# Swaps in a nanobody against a HigA antidote protein

The surface this nanobody came to cover is a mostly helical patch, mixing acidic and hydrophobic side chains, on a HigA family addiction module antidote protein from Hyphomicrobiales.

Target sequence: MTISKSPAIHPGEILRQLYLEPLDMSPYALAKHLNIPRTRIERIVTEKLGITADTALRLAKLFKTTPEYWLNLQNAFDIKSAVAVLEADLANIKELEAA

Starting nanobody: EVQLLESGGGEVQPGGSLRLSCAASGFTFSKSYMHWYRQAPGKQREWVSTISKSGFTPYASSVKGRFTISRDNAKNTLYLQMSSLRAEDTAVYYCAKIERSGPLGPRTKYWGQGTLVTVKP

The two are predicted to dock like this:
């Protein structure tokens, strides 16, 4: 399995750059639309908090995406971030041979 | 200095097509999110589409399926392919770059001069 060494892209960057900035929408305004605390959105856009299923469902409803769009971004970030920590350990795991 | 120059506007019949271009300079184009906006006479400037540095391309619902945003990083050029044009697409089209000093900090929007698209009734 080959994982890119480029920096992991946090889903908060995608939310900020592709949705909030083009629409002139503040984190406060988004939180009101989603009926959640402002601090949750602020932590996501500052990349201090990931996107949970709860947040993904709310974003999908508002922006007419699928929830999987957001969760896949989170998964990709999590995998890339974990590889950076685990690279040496993963190198010590041998692939199974086909029977 | 950031410079953005739109071109390719003109007059077109309903159902027609146009391709807009935006020549960019003064920043690292390949690492930037780029945007198209439009402003119809008497209306506020509205977002049309964005292209991320990694290729995500959301569209406003009014243009989805008819417009395609793209970029050529070797030429520092942003494109908007417009098809199935309608009278309501008549507007001055602007490319834009948005910078922010941190995720919650102040932002600066850079605009081109715009290119006029007129769809005859």
């Amino acid at each position: 399995m080959t994982i890119s060494k480029s920096p992991a892209i946090h889903p908060g960057e995608i939310l900020r750059q592709l949705y909030l900035e083009p629409l002139d929408m503040s984190p406060y305004a988004l939180a009101k639309h989603l009926n959640i605390p402002r601090t949750r959105i602020e932590r996501i856009v500052t990349e201090k908090l990931g996107i949970t299923a709860d947040t993904a469902l709310r974003l999908a409803k508002l922006f007419k995406t699928t929830p999987e769009y957001w969760l896949n971004l989170q998964n990709a970030f999590d995998i890339k971030s974990a590889v950076a920590v685990l690279e040496a350990d993963l190198a010590n795991i041998k692939e199974l041979e086909a029977a | 200095e950031v410079q953005l120059l739109e071109s390719g506007g003109g007059e077109v019949q309903p159902g027609g097509s146009l391709r807009l271009s935006c020549a960019a300079s003064g920043f690292t184009f390949s690492k930037s999110y780029m945007h198209w906006y439009r402003q119809a006479p008497g209306k506020q400037r509205e977002w049309v589409s964005t292209i991320s540095k990694s290729g995500f391309t959301p569209y406003a619902s009014s243009v989805k399926g008819r417009f395609t945003i793209s970029r050529d990083n070797a030429k520092n050029t942003l494109y908007l392919q417009m098809s199935s044009l309608r009278a309501e697409d008549t507007a001055v089209y602007y490319c834009a770059k948005i910078e922010r000093s941190g995720p919650l900090g102040p932002r600066t929007k850079y605009w081109g001069q715009g290119t006029l698209v007129t769809v005859k009734p």

Every gain, loss and tie below, like every structure, was computed rather than measured. Numbering runs sequentially along each chain, not by an antibody scheme. Each mutant was made from the incumbent, the best nanobody at that point.

## I98→H and R100→Y

These CDR3 swaps were predicted to weaken binding. Neither the mutant nor the starting design could be placed reliably on the target, so contacts offered no explanation. The starting design remained the incumbent.

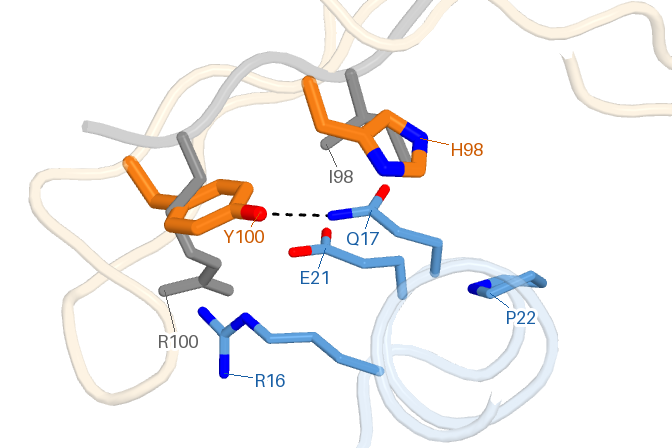
I98→H and R100→Y near target R16, Q17, E21 and P22, with old side chains gray, new ones orange and target residues blue. Only one of the repeated predictions is pictured each time, with dashes for its possible hydrogen bonds; the text follows the consensus of the predictions, so the two can differ.

## K53→W and F56→L

Computed binding went up with this CDR2 pair, which was carried forward. A defined pose emerged: W53 lay against target P7 and I9 and hydrogen-bonded to E13, while L56 met target I14 and L18. Both plausibly suited this hydrophobic stretch, though neither could be credited alone.

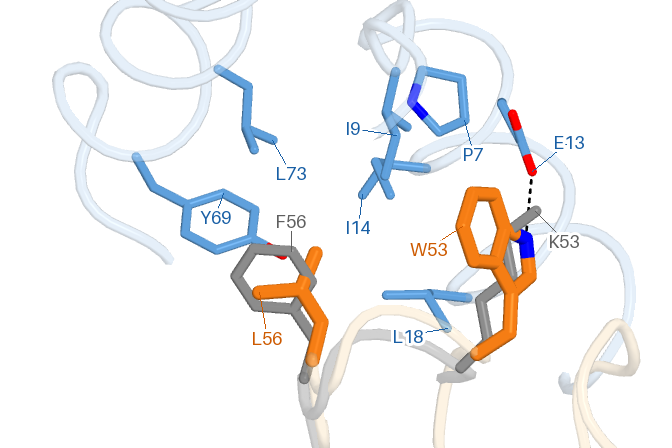
K53→W and F56→L with target P7, I9, E13, I14 and L18.

## R107→A and T108→S

This mutant was expected to be a weaker binder than the new incumbent. In CDR3, R107 had formed salt bridges with target E21 and D24 and a hydrogen bond to the E21 backbone, whereas T108 had no lasting contact. The pose became uncertain, possibly because alanine could replace none of those bonds.

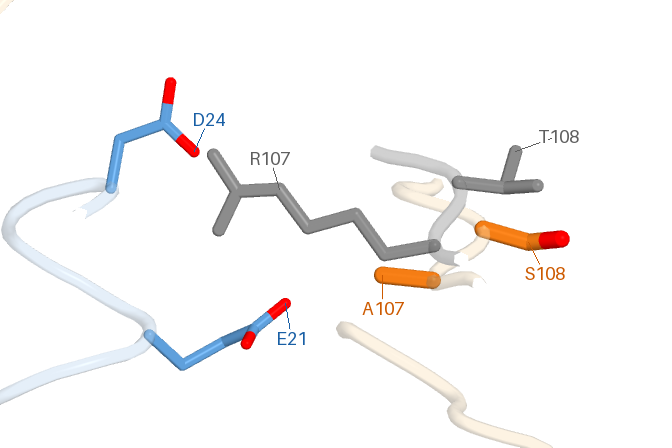
R107→A and T108→S beside target E21 and D24.

## I98→L and R107→S

Predicted binding was weaker. L98 touched target E21 as isoleucine had. S107 hydrogen-bonded to E21, but both salt bridges disappeared, as did the contact between binder H35 and target P22. Losing a positive charge beside two acids may have contributed.

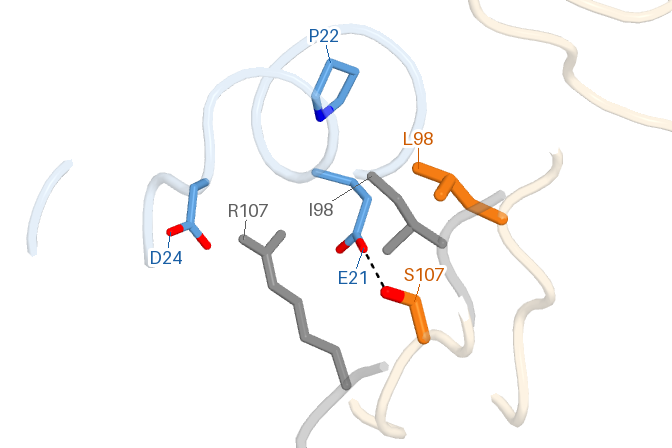
I98→L and R107→S near target E21, P22 and D24.

## H35→Y and P103→E

Together these swaps lowered computed binding. In CDR1, Y35 kept the contact with target P22 and added hydrogen bonds to Q17. In CDR3, E103 retained proline's contacts with target R16 and T46 and reached V45, but came close to E47. Repulsion there was one possible cost.

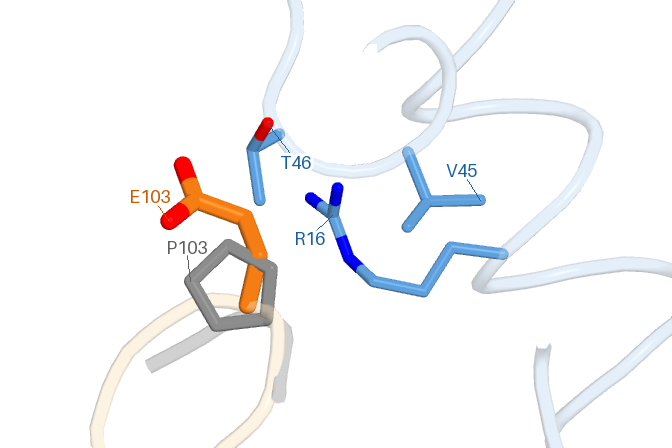
P103→E with target R16, V45 and T46.

## W53→H and P103→E

Predicted binding was about the same, so the incumbent stayed. H53 preserved the hydrogen bond to target E13 but lost the packing against P7 and I9. E103 again touched target R16 and T46 near E47, which suggests that repulsion alone did not explain the previous loss.

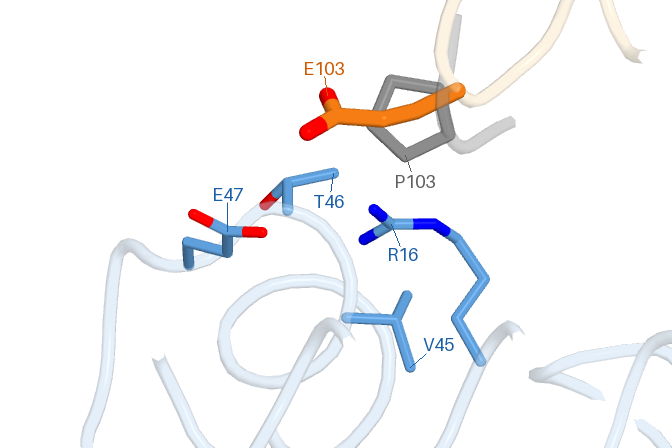
P103→E among target R16, V45, T46 and E47.

## Y33→D and L104→V

Computed binding fell sharply. Y33, in CDR1, had hydrogen-bonded to target E13 and lain across E13, Q17 and L18, while L104, in CDR3, had touched target E42 and T46. The mutant had no dependable pose. A short acid would seem a poor replacement for a ring beside glutamate.

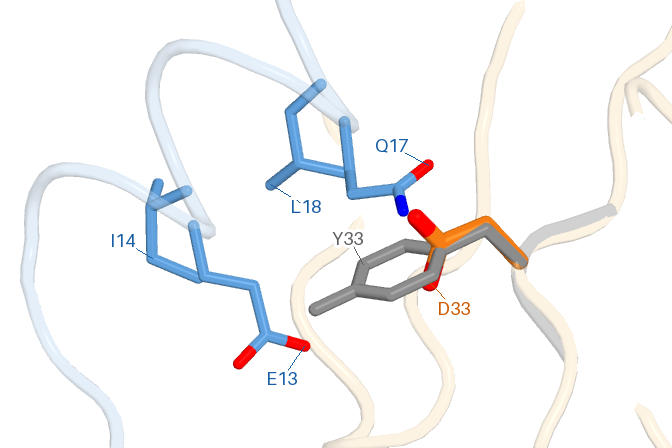
Y33→D laid onto the earlier design's pose, with target E13, I14, Q17 and L18.

## Y33→L and R107→K

This pair was predicted to weaken binding greatly, and the pose was unresolved. Lysine conserved the charge that had faced target E21 and D24. Leucine lacked tyrosine's flat ring and its means of bonding to target E13, making it the likelier cause.

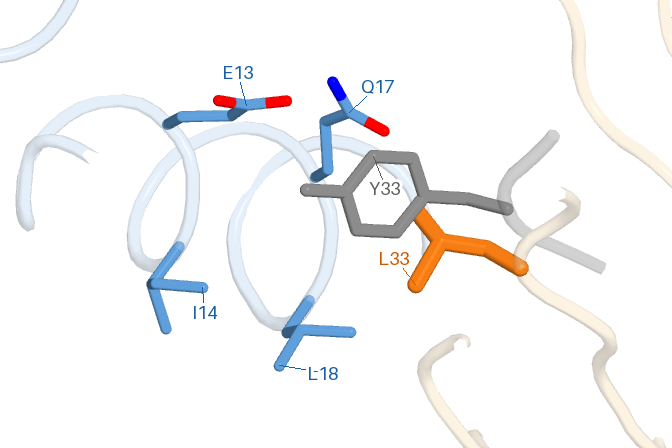
Y33→L near target E13, I14, Q17 and L18.

## Y33→Q and L56→Y

A far weaker binder was expected here, with no trustworthy placement. Glutamine can hydrogen-bond but has no aromatic face, and tyrosine added bulk where L56 had met target I14 and L18. Either could have spoiled the fit.

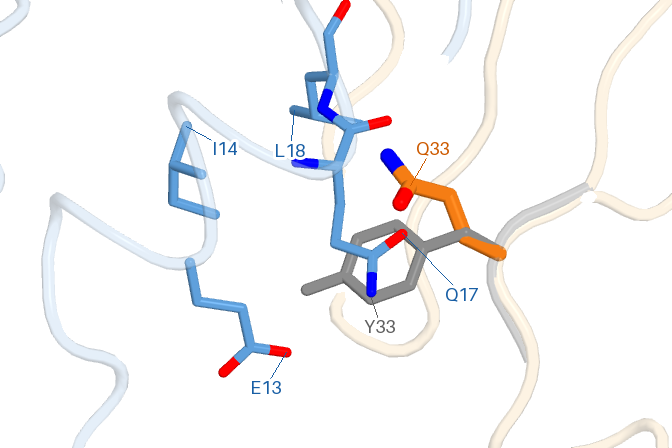
Y33→Q overlaid on the earlier design's pose, with target E13, I14, Q17 and L18.

## P58→N and R107→K

Predicted binding was much stronger, and this mutant became the incumbent. In CDR2, P58 had simply rested against target L18. N58 kept that contact, hydrogen-bonded to the L18 backbone and reached Y19, a sensible result of replacing a residue that cannot donate hydrogen bonds.

K107 retained the salt bridges to target E21 and D24 without arginine's backbone bond. Binder T50 gained contact with target P22 as H35 lost it, and binder Y33 and L56 left target L18. The new bond at 58 was a plausible source of the gain, but the swaps came together.

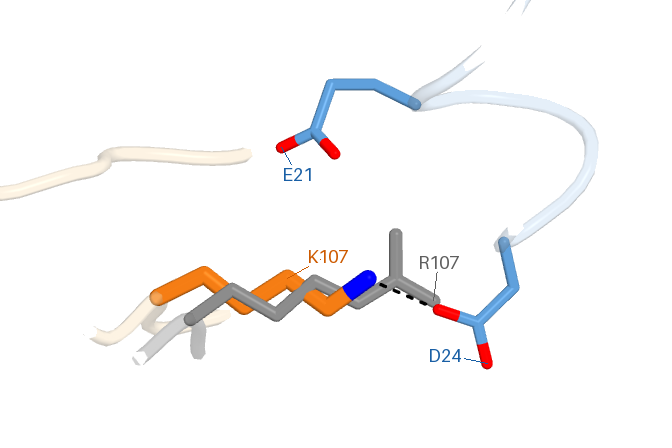
R107→K beside target E21 and D24.

## R100→N

This single swap was predicted to strengthen binding and was kept. Arginine had packed against target E21 and formed a salt bridge with it; asparagine made a hydrogen bond instead. Binder Y33 regained target L18, and binder H35 regained target P22, while K107 traded both salt bridges for packing against E21. The smaller side chain may have let its neighbors settle more closely.

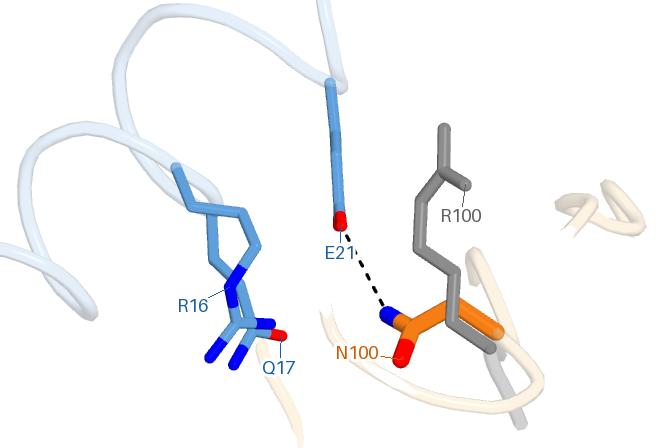
R100→N with target R16, Q17 and E21.

## N100→I and P103→R

Computed binding went down. I100 lay against target Q17 and E21 but gave up the hydrogen bond. R103 added a salt bridge to target E47 and a bond to the T46 backbone, while bringing positive charge near R16. Binder K107 also recovered both salt bridges. The lost bond or the repulsion may have outweighed these additions.

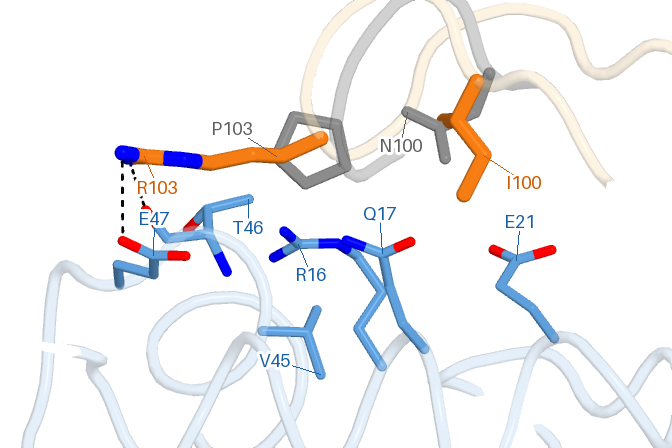
N100→I and P103→R with target R16, Q17, E21, T46 and E47.

## T57→F and K109→N

The mutant was expected to be a much weaker binder. Position 57 only grazed target L18 before and after, while N109 lost lysine's salt bridge to target D24. Binder H35 and T50 also lost their packing against target P22, and framework Y37 its bond to that proline's backbone, suggesting a disturbance beyond the swapped sites.

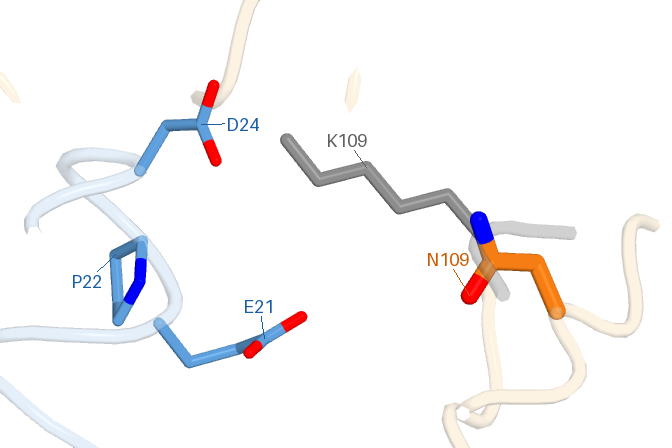
K109→N near target E21, P22 and D24.

## I98→L and N100→F

Predicted binding dropped steeply, and the pose shifted. L98 no longer held target E21, and F100 replaced a hydrogen bond with packing against Q17 and E21. Binder Y33 lost target L18, while the H35 contact and Y37 bond at target P22 vanished. The bulky ring may have displaced the nanobody, though leucine could have contributed.

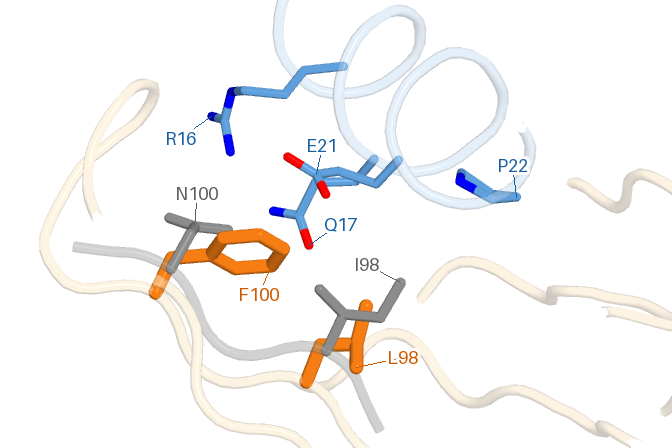
I98→L and N100→F with target R16, Q17, E21 and P22.

## Y33→W and I98→R

These swaps were predicted to weaken binding severely, leaving no reliable pose. Tryptophan may not have fitted tyrosine's place over target E13, Q17 and L18. Arginine, despite its complementary charge, is much longer than the isoleucine that had touched target E21.

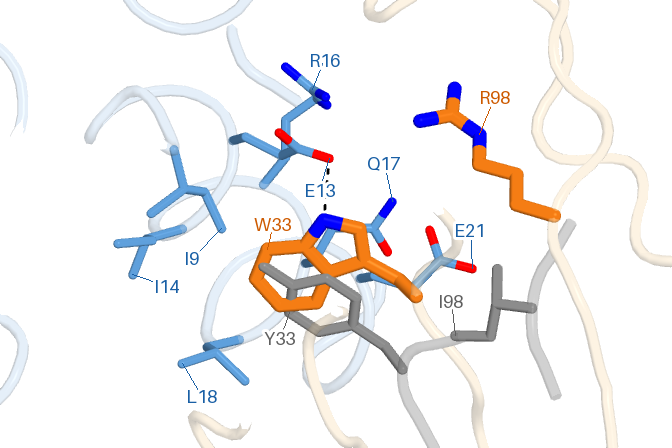
Y33→W and I98→R near target E13, Q17, L18 and E21.

## W53→H and L104→H

Computed binding was essentially unchanged, and the incumbent was retained. H53 reproduced tryptophan's contact with target I9 and its bond to E13, and H104 touched target T46 as leucine had. At target E21, binder K107 gained a salt bridge while N100 lost its hydrogen bond.

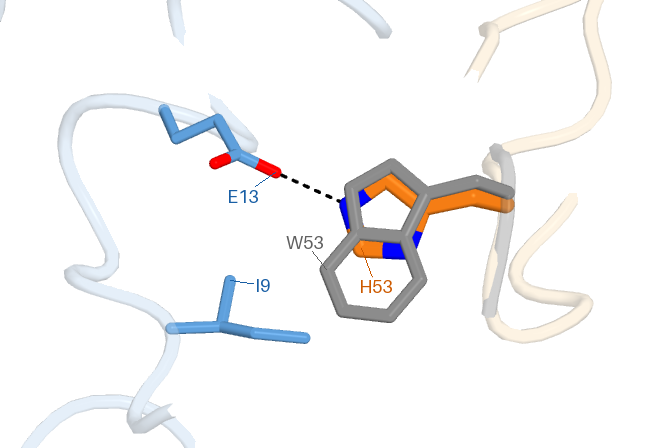
W53→H beside target I9 and E13.

## N58→M

On its own, this swap made predicted binding far weaker. Methionine still touched target L18 and Y19, and binder W53 gained target P7, but the hydrogen bond to the L18 backbone was gone. This supports the inference that position 58 needed that bond as well as packing.

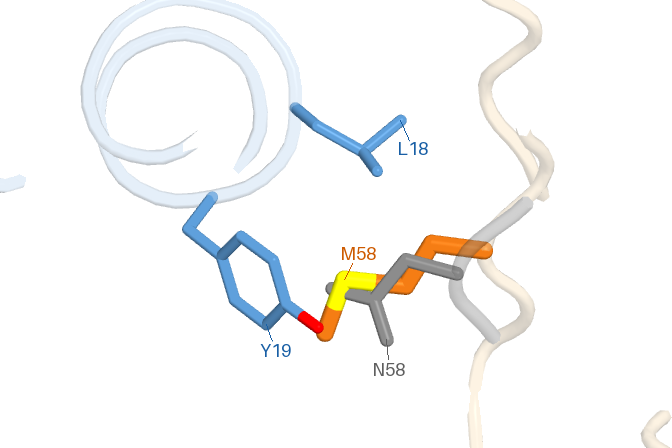
N58→M with target L18 and Y19.

## Y33→E and S54→T

Computed binding went down by a wide margin. E33 touched and hydrogen-bonded to target Q17, but abandoned E13 and L18 and put negative charge near E21. T54 sat against target I9, which serine had only brushed, and binder W53 gained target P7. Losing tyrosine probably outweighed those gains.

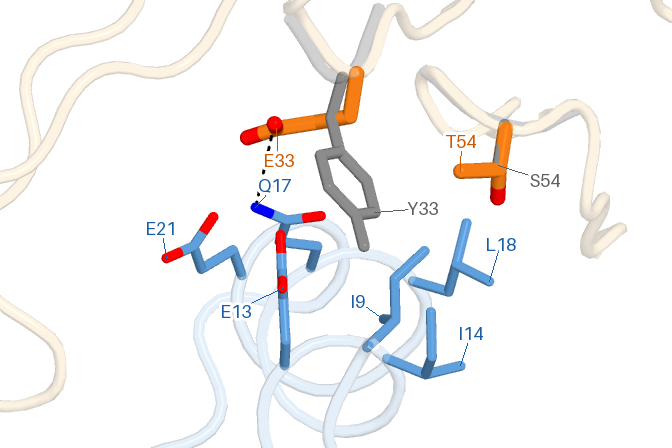
Y33→E and S54→T among target I9, E13, Q17, L18 and E21.

## The final design

The best design carried K53→W, F56→L, P58→N, R100→N and R107→K. It was predicted to bind far more strongly than the start, with a confidently modelled interface.

Final sequence: EVQLLESGGGEVQPGGSLRLSCAASGFTFSKSYMHWYRQAPGKQREWVSTISWSGLTNYASSVKGRFTISRDNAKNTLYLQMSSLRAEDTAVYYCAKIENSGPLGPKTKYWGQGTLVTVKP

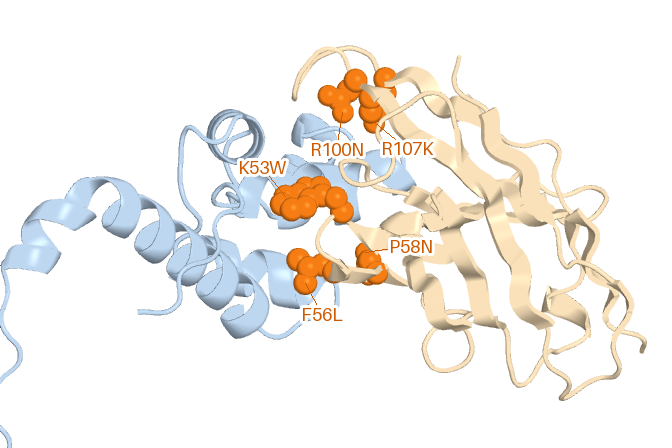
The whole final complex, with the target pale blue, the binder pale orange and side chains that differ from the start as orange spheres.

## What this target wants from a binder

The predictions favor packing along target E13 to L23, secured by well-placed hydrogen bonds. The clearest evidence supports two binder asparagines: N58, bonding to the backbone of target L18, and N100, bonding to target E21. They also favor keeping Y33 over target E13, Q17 and L18. Every mutant replacing it fared far worse, although each carried a second swap.

Around that core, the modelled interface surrounds target P22 with binder H35, Y37, W47 and T50, sets L56 on target I14, and places I98, K107 and K109 along acidic target E21 and D24. Position 53 appears to suit a ring that can hydrogen-bond to target E13, either tryptophan or histidine. Binder positions 103 and 104 seem more tolerant.

The predictions argue against acids at 33, hydrophobic replacements at 58 or 100, and removing the positive charges at 107 or 109, though much of that evidence comes from paired swaps. Extra salt bridges alone were no guarantee of stronger predicted binding.